# A helical minibinder for a Treponema PIN domain nuclease

The target is a PIN domain nuclease from Treponema sp., or possibly one domain of it.

Target sequence: MIFVLDASAAFEVAFNRPRADKYRTLLMEADKIIAPHFYINEVSNVLSKYVRGGYINEQNAQLTLALMLQYVDEYEDSGENAVESLHEAIHLNHPAYDMYYFTLARRNAATLLTEDTALAQLAKEQGVFLA

Starting binder sequence: GLDDFSEEELKKMAKATLKILEKLLRETDPDDPEAIDIAMALLSLIALYRRAIREVRRRRRRRGGRRRR

Backbone model:
Amino acid sequence: MIFVLDASAAFEVAFNRPRADKYRTLLMEADKIIAPHFYINEVSNVLSKYVRGGYINEQNAQLTLALMLQYVDEYEDSGENAVESLHEAIHLNHPAYDMYYFTLARRNAATLLTEDTALAQLAKEQGVFLA
Amino acid sequence: GLDDFSEEELKKMAKATLKILEKLLRETDPDDPEAIDIAMALLSLIALYRRAIREVRRRRRRRGGRRRR
């Protein structure tokens, strides 16, 4: 089973939020975990906010980043699905960066792992598998 | 090392360790500093498991591509 990992689901694990046990099991059962390169940008951005807000220190943020990047087996070049992602963002009236996860999942017949309720609802409506 | 095991053996070991750590975390006061250590251990377990799986697969590609003897 192939999973596309959204940053929100990854942080559910990293910060031990209520659904962390579910995602840990799925990450262990996966044949392959993929994500767009944008996942790295999102993870870095969230961690930077947590450090600046005083919730974690810089050393722990650096360690957490390194570990969260290791969850993903292959990072997919966003240039490969950019045209499709833009098209879907316009057609489905949804932010384009979420469409990189959505189109990657559809292209690979992968299950999308996300805590973003708007993205999850869209995936359900469009027939993209959800965990 | 961990990459000397099959993928199935690695999964089995990781799932067993996962269950132990998740149980310990549930039994630990969320305000106790130890809870942070256990959560970090869980984060590390997932990362180490995925890295080990990738290494096993990489070694198979090298062995499948040529004989060493």

All structures and binding effects described here are predicted by computation rather than measured in the laboratory.

## Helix contacts from target Arg24 to Asp73

The first round introduces p.Leu18Gly/p.Leu43Val/p.Arg54Glu. In the starting binder, Leu18 rests on target Arg24 and Met28, and Leu43 on target Ala14, Thr64, Leu67 and Tyr71, while Arg54 bonds to target Gln70 and Asp73. Predicted affinity falls sharply, and no reliable complex emerges. Two shortened hydrophobic side chains and an acid facing Asp73 could each contribute.

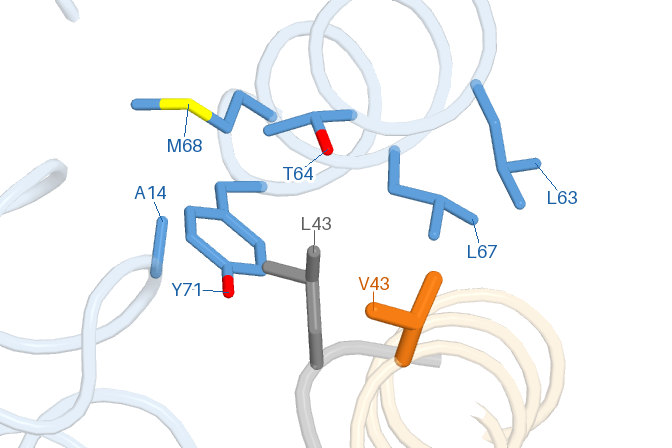
The p.Leu43Val variant is laid onto the earlier pose near target Ala14, Thr64, Leu67 and Tyr71, with the old side chain gray, the new orange and target residues blue. Only one of the repeated predictions is pictured each time, with dashes for its possible hydrogen bonds; some don't hold up in repeat predictions, and the text doesn't count them.

Binder Glu22 pairs with target Arg24 but lies near the like-charged Asp21, and binder Arg57 hydrogen-bonds to the backbone of target Asp31. Given p.Glu22Leu/p.Arg54Ala/p.Arg57Val, the binder will likely bind far worse. Its placement is again uncertain, plausibly because three polar attachments disappear together.

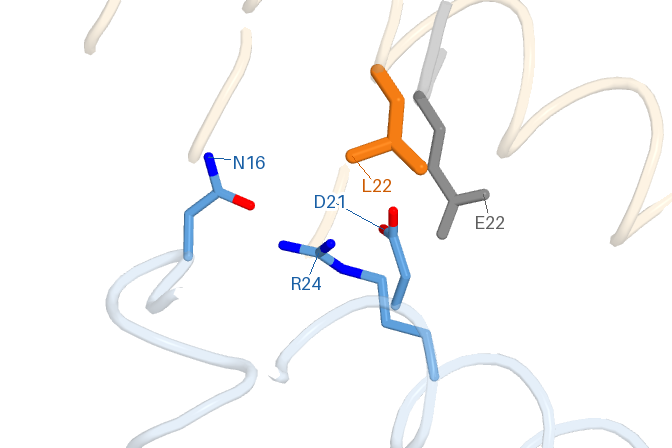
The p.Glu22Leu site is shown with target Asn16, Asp21 and Arg24.

Next, p.Lys15Leu/p.Leu43Met replaces a salt bridge to target Glu29 and revisits the leucine beside target Leu67. With both in place, the modelled binder holds more tightly and becomes the parent, the best design so far, on which further rounds build. Leu15 lies against target Met28, and Met43 touches target Ala14, Thr64 and Leu67. Added hydrophobic cover and methionine's flexibility may both help.

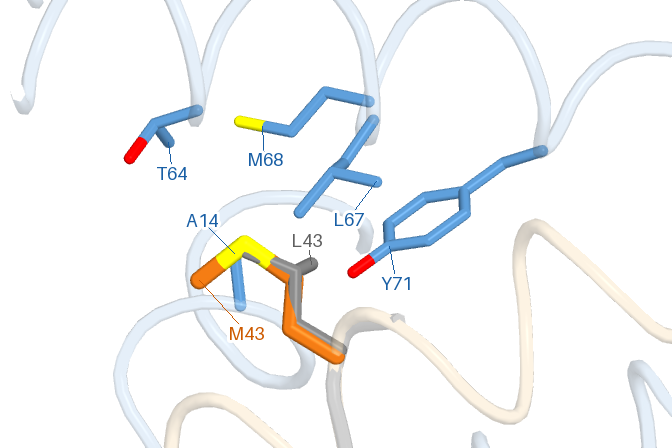
The p.Leu43Met site is shown with target Ala14, Thr64, Leu67 and Tyr71.

## The surface around target Met28 and Tyr71

The p.Leu25Asn/p.Ala47Tyr/p.Tyr49Trp variant alters residues that touch, respectively, target Asn16, Leu67 with Tyr71, and Met28. It shows much poorer predicted binding. Asn25 hydrogen-bonds to Asn16, Tyr47 meets Leu67 and Gln70, and Trp49 retains the Met28 contacts, although binder Ala14 loses its own. The larger rings may hinder close seating of the helices.

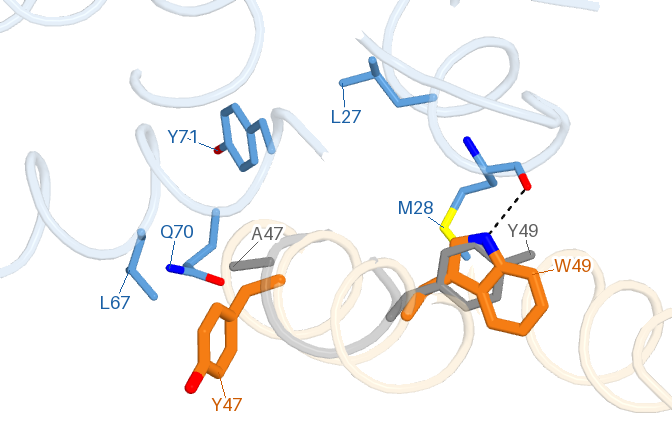
The p.Ala47Tyr/p.Tyr49Trp sites are shown with target Met28, Leu67, Gln70 and Tyr71.

Binder Ala14 touches target Met28, Ile46 sits among target Arg24, Leu27, Met28 and Tyr71, and Arg51 grazes target Gln70. Substituting p.Ala14Val/p.Ile46Arg/p.Arg51Gln leaves the computed hold far looser. The binder shifts: Val14 still meets Met28, Gln51 has no lasting partner, and Arg46 turns toward the backbone of Gln70 and Tyr71. A charge is probably ill suited to the largely hydrophobic site that isoleucine fills.

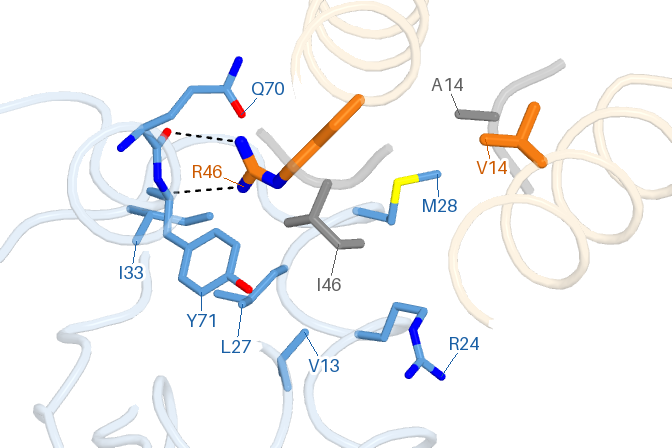
The p.Ala14Val/p.Ile46Arg sites are shown with target Arg24, Leu27, Met28, Gln70 and Tyr71.

## Target Asp73 and the flanking contacts

Consider p.Leu25Glu/p.Arg54Lys. In the parent, Leu25 touches target Asn16, while Arg54 hydrogen-bonds to target Gln70 and the Val72 backbone and forms a salt bridge with Asp73. Predicted affinity is lowered. Glu25 hydrogen-bonds to Asn16, but Lys54 makes only a hydrogen bond to the Asp73 backbone. Charge alone seems insufficient here, since arginine's broad guanidinium group can engage several partners at once.

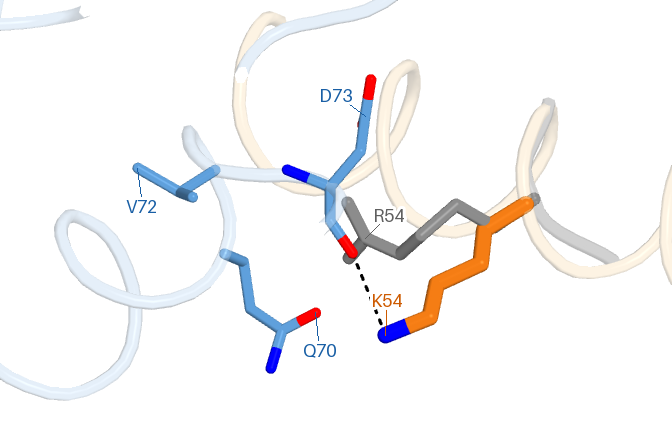
The p.Arg54Lys site is shown with target Gln70, Val72 and Asp73.

Binder Arg50 shares target Asp73 with Arg54, bonds to the backbone of target Leu27 and Ala30, and leans on Ile33 and Tyr71. If the binder receives p.Arg50Ser/p.Arg54Trp, it is expected to bind much worse. No dependable pose is found, consistent with removing both positive partners of Asp73.

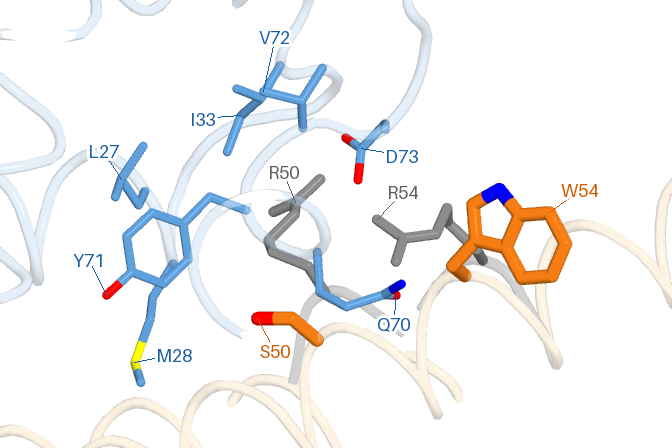
The p.Arg50Ser/p.Arg54Trp variant is laid onto the earlier pose beside target Leu27, Ile33, Gln70 and Asp73.

The following round, p.Leu25Gly/p.Arg57Phe, changes the residues touching target Asn16 and Asp31. The variant is predicted to bind far more loosely. The binder moves, the Gly25 backbone bonds to target Asn60, and Phe57 finds no stable contact. Glycine may weaken the first helix, and phenylalanine cannot replace arginine's hydrogen bond.

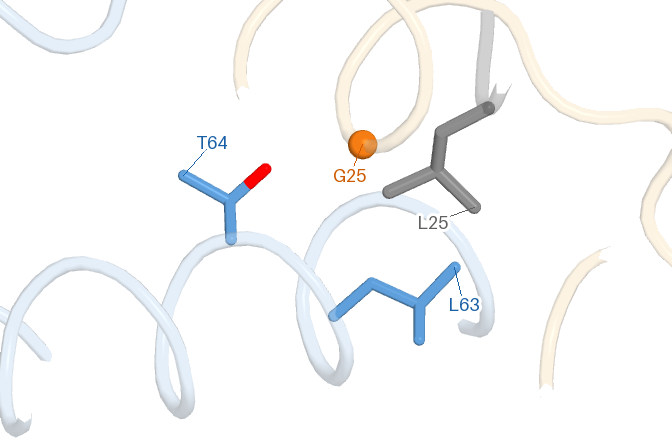
The p.Leu25Gly site is shown near target Leu63 and Thr64, with the old binder laid onto the new pose.

## Target Leu67 and the Asp21–Arg24 patch

The p.Leu15Lys/p.Ala47Phe variant restores the original lysine where leucine touches target Met28, and enlarges the alanine against target Leu67 and Tyr71. Computed binding is much poorer. Lys15 regains target Glu29 and Phe47 contacts Gln70 and Tyr71, but binder Met43 leaves target Ala14 and Thr64, and binder Leu45 leaves Met28. A ring at position 47 may displace neighbouring packing, though the reversal at 15 could also matter.

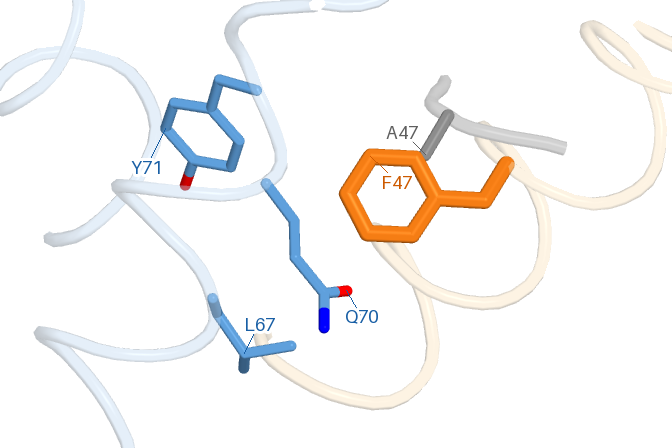
The p.Ala47Phe site is shown with target Leu67, Gln70 and Tyr71, with the old binder laid onto the new pose.

Shortening the glutamate beside target Asp21 and Arg24 and the arginine beside target Asp73, through p.Glu22Asp/p.Arg54Ala, leaves the predicted hold far weaker. Asp22 keeps both the Arg24 salt bridge and the unfavourable proximity to Asp21, whereas Ala54 makes no persistent contact. The missing arginine is thus the likelier cause.

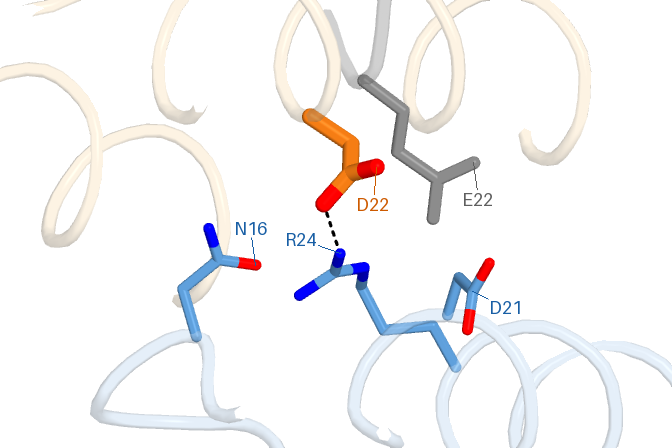
The p.Glu22Asp site is shown with target Asn16, Asp21 and Arg24.

Consider next p.Glu22Met/p.Met40Phe, which changes that same glutamate and a methionine touching target Leu63. Predicted affinity is raised, and this variant becomes the parent. Met22 lies along target Asp21 and Arg24, while Phe40 spans Leu63 and Leu67. Relief of charge repulsion and broader hydrophobic contact are both plausible causes. The earlier leucine at 22 also removed the charge, but came with the loss of Arg54 and Arg57.

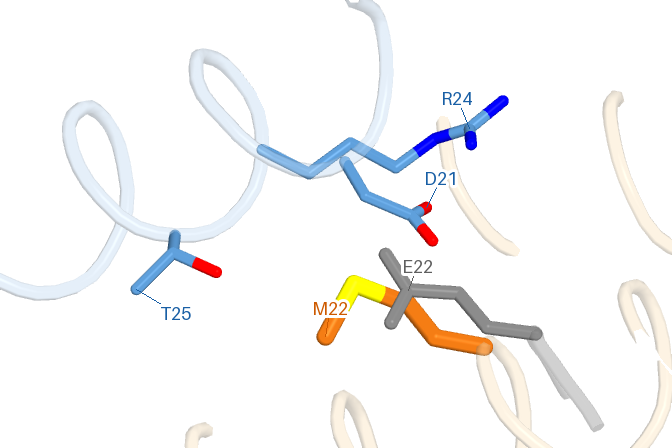
The p.Glu22Met site is shown with target Asp21, Arg24 and Thr25.

Binder Met22 and Leu42 now both rest on target Arg24, and Tyr49 on target Met28. Given p.Met22Arg/p.Leu42Arg/p.Tyr49Phe, the binder will likely bind far worse. The complex cannot be modelled with confidence, perhaps because two new positive charges confront Arg24.

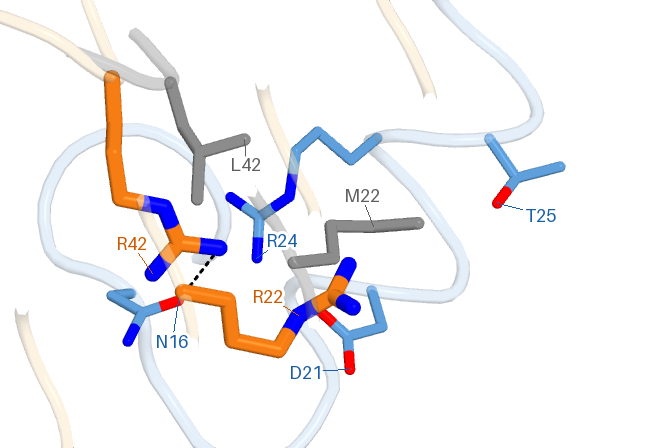
The p.Met22Arg/p.Leu42Arg sites are shown with target Asn16, Asp21, Arg24 and Thr25.

## The face of the binder's second helix

The p.Ile46Phe/p.Ala47Leu round enlarges the isoleucine between target Arg24, Leu27, Met28 and Tyr71 and the alanine on target Leu67. The modelled binder then holds more loosely. Phe46 keeps the same partners and Leu47 adds Gln70 and Tyr71, yet binder Leu15 loses target Met28 and Glu29. Extra bulk in the centre may cost contact along the first helix.

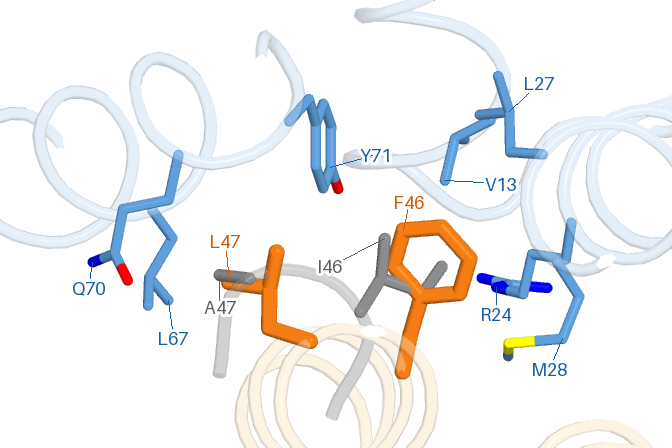
The p.Ile46Phe/p.Ala47Leu sites are shown with target Leu27, Met28, Leu67 and Tyr71.

In the parent, Leu42 touches target Arg24, and Met43 touches target Ala14, Thr64, Leu67 and Tyr71. The p.Leu42Asn/p.Met43Ile variant shows poorer predicted binding. Asn42 hydrogen-bonds to Arg24 and the backbone of target Val13 and Ala14, while Ile43 no longer reaches Thr64. The new bonds may not repay the cost of stripping water from asparagine, and branched isoleucine may fit less well than methionine.

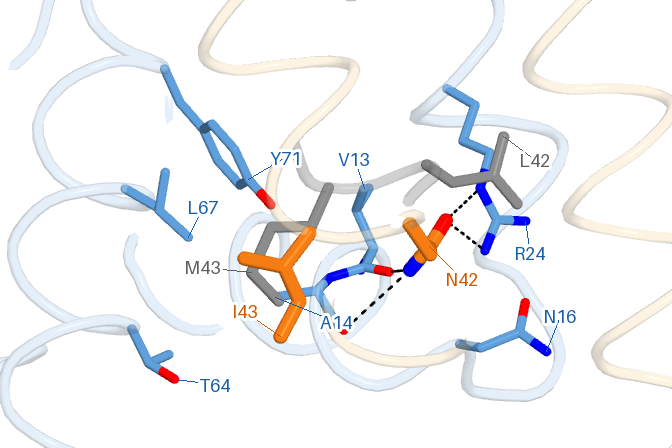
The p.Leu42Asn/p.Met43Ile sites are shown with target Val13, Ala14, Arg24, Thr64 and Leu67.

Binder Ala14 touches target Met28, Ala39 touches target Asn16, and Arg57 bonds to the target Asp31 backbone. Introducing p.Ala14Gly/p.Ala39Ile/p.Arg57Lys leaves the computed hold tighter, and this design becomes the parent. Gly14 only brushes Met28, Ile39 rests on Asn16, Lys57 preserves the backbone bond, and binder Lys11 gains a salt bridge to Asp31. Isoleucine may cover more surface, but other contacts are lost and no single cause stands out.

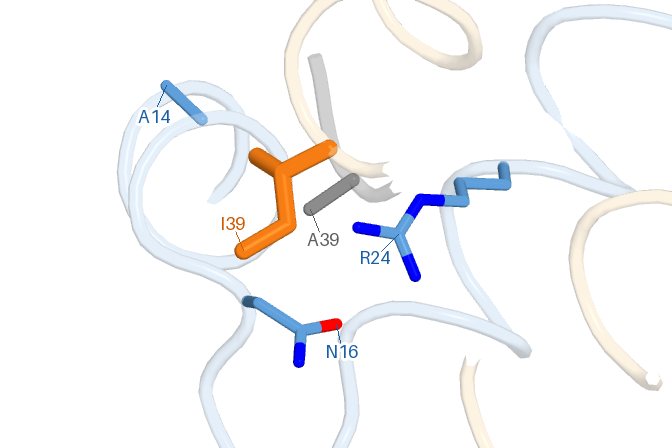
The p.Ala39Ile site is shown with target Ala14, Asn16 and Arg24.

Consider p.Lys11Glu/p.Met43Gly/p.Arg54Phe, which replaces residues contacting, respectively, target Glu29 and Asp31, Ala14 and Leu67, and Gln70, Val72 and Asp73. Predicted affinity drops steeply. Glu11 and Gly43 scarcely reach the target, and Phe54 lies against target Asp73 and Glu74 without hydrogen bonding. Lost salt bridges and lost hydrophobic packing probably combine.

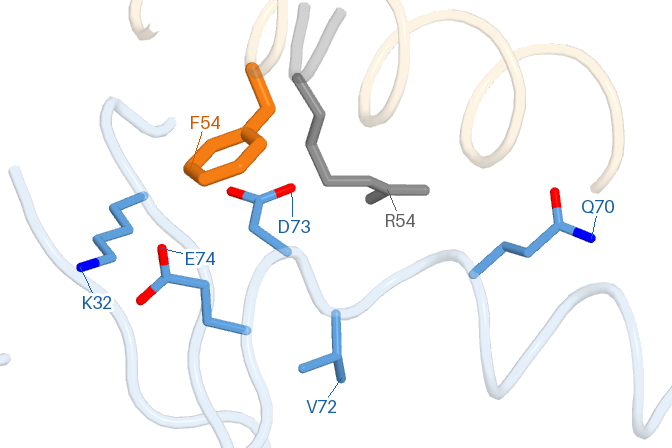
The p.Arg54Phe site is shown with target Gln70, Val72, Asp73 and Glu74.

## The interface as a whole

The best design carries p.Ala14Gly/p.Lys15Leu/p.Glu22Met/p.Ala39Ile/p.Met40Phe/p.Leu43Met/p.Arg57Lys. It is predicted to bind far better than the starting design, with a confidently modelled interface.

Final binder sequence: GLDDFSEEELKKMGLATLKILMKLLRETDPDDPEAIDIIFALMSLIALYRRAIREVKRRRRRRGGRRRR

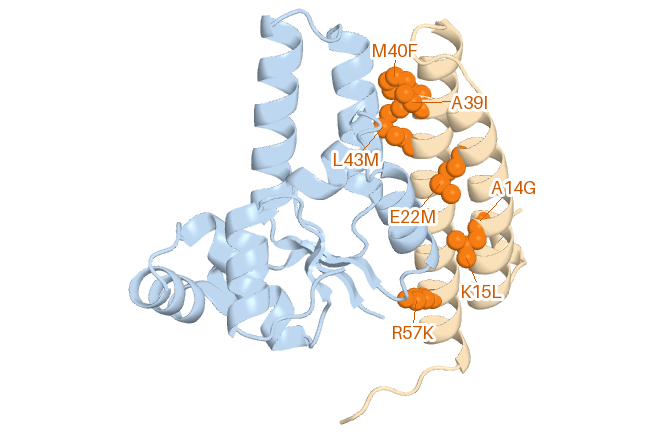
The final complex is shown with the target pale blue, the binder pale orange and side chains that differ from the start as orange spheres.

Because substitutions always come in groups, preferences at single positions remain inferences. The predictions favor a hydrophobic face in which binder Leu15, Leu18, Leu45 and Tyr49 surround target Met28, Ile46 meets target Leu27 and Tyr71, and Phe40 and Met43 cover target Leu63 and Leu67. Uncharged binder Met22 and Leu42 suit target Arg24, and Ile39 suits target Asn16. Alongside this face, they favor binder Arg50 and Arg54, which engage target Asp73 and the nearby backbone, and basic residues at 11 and 57 near target Asp31.

The changes to avoid are those found only in variants with weaker predicted binding: replacing Arg54, even with lysine; enlarging Ala47; placing arginine or an aromatic ring at 46; making position 42 polar; and putting glycine, valine or isoleucine at 43.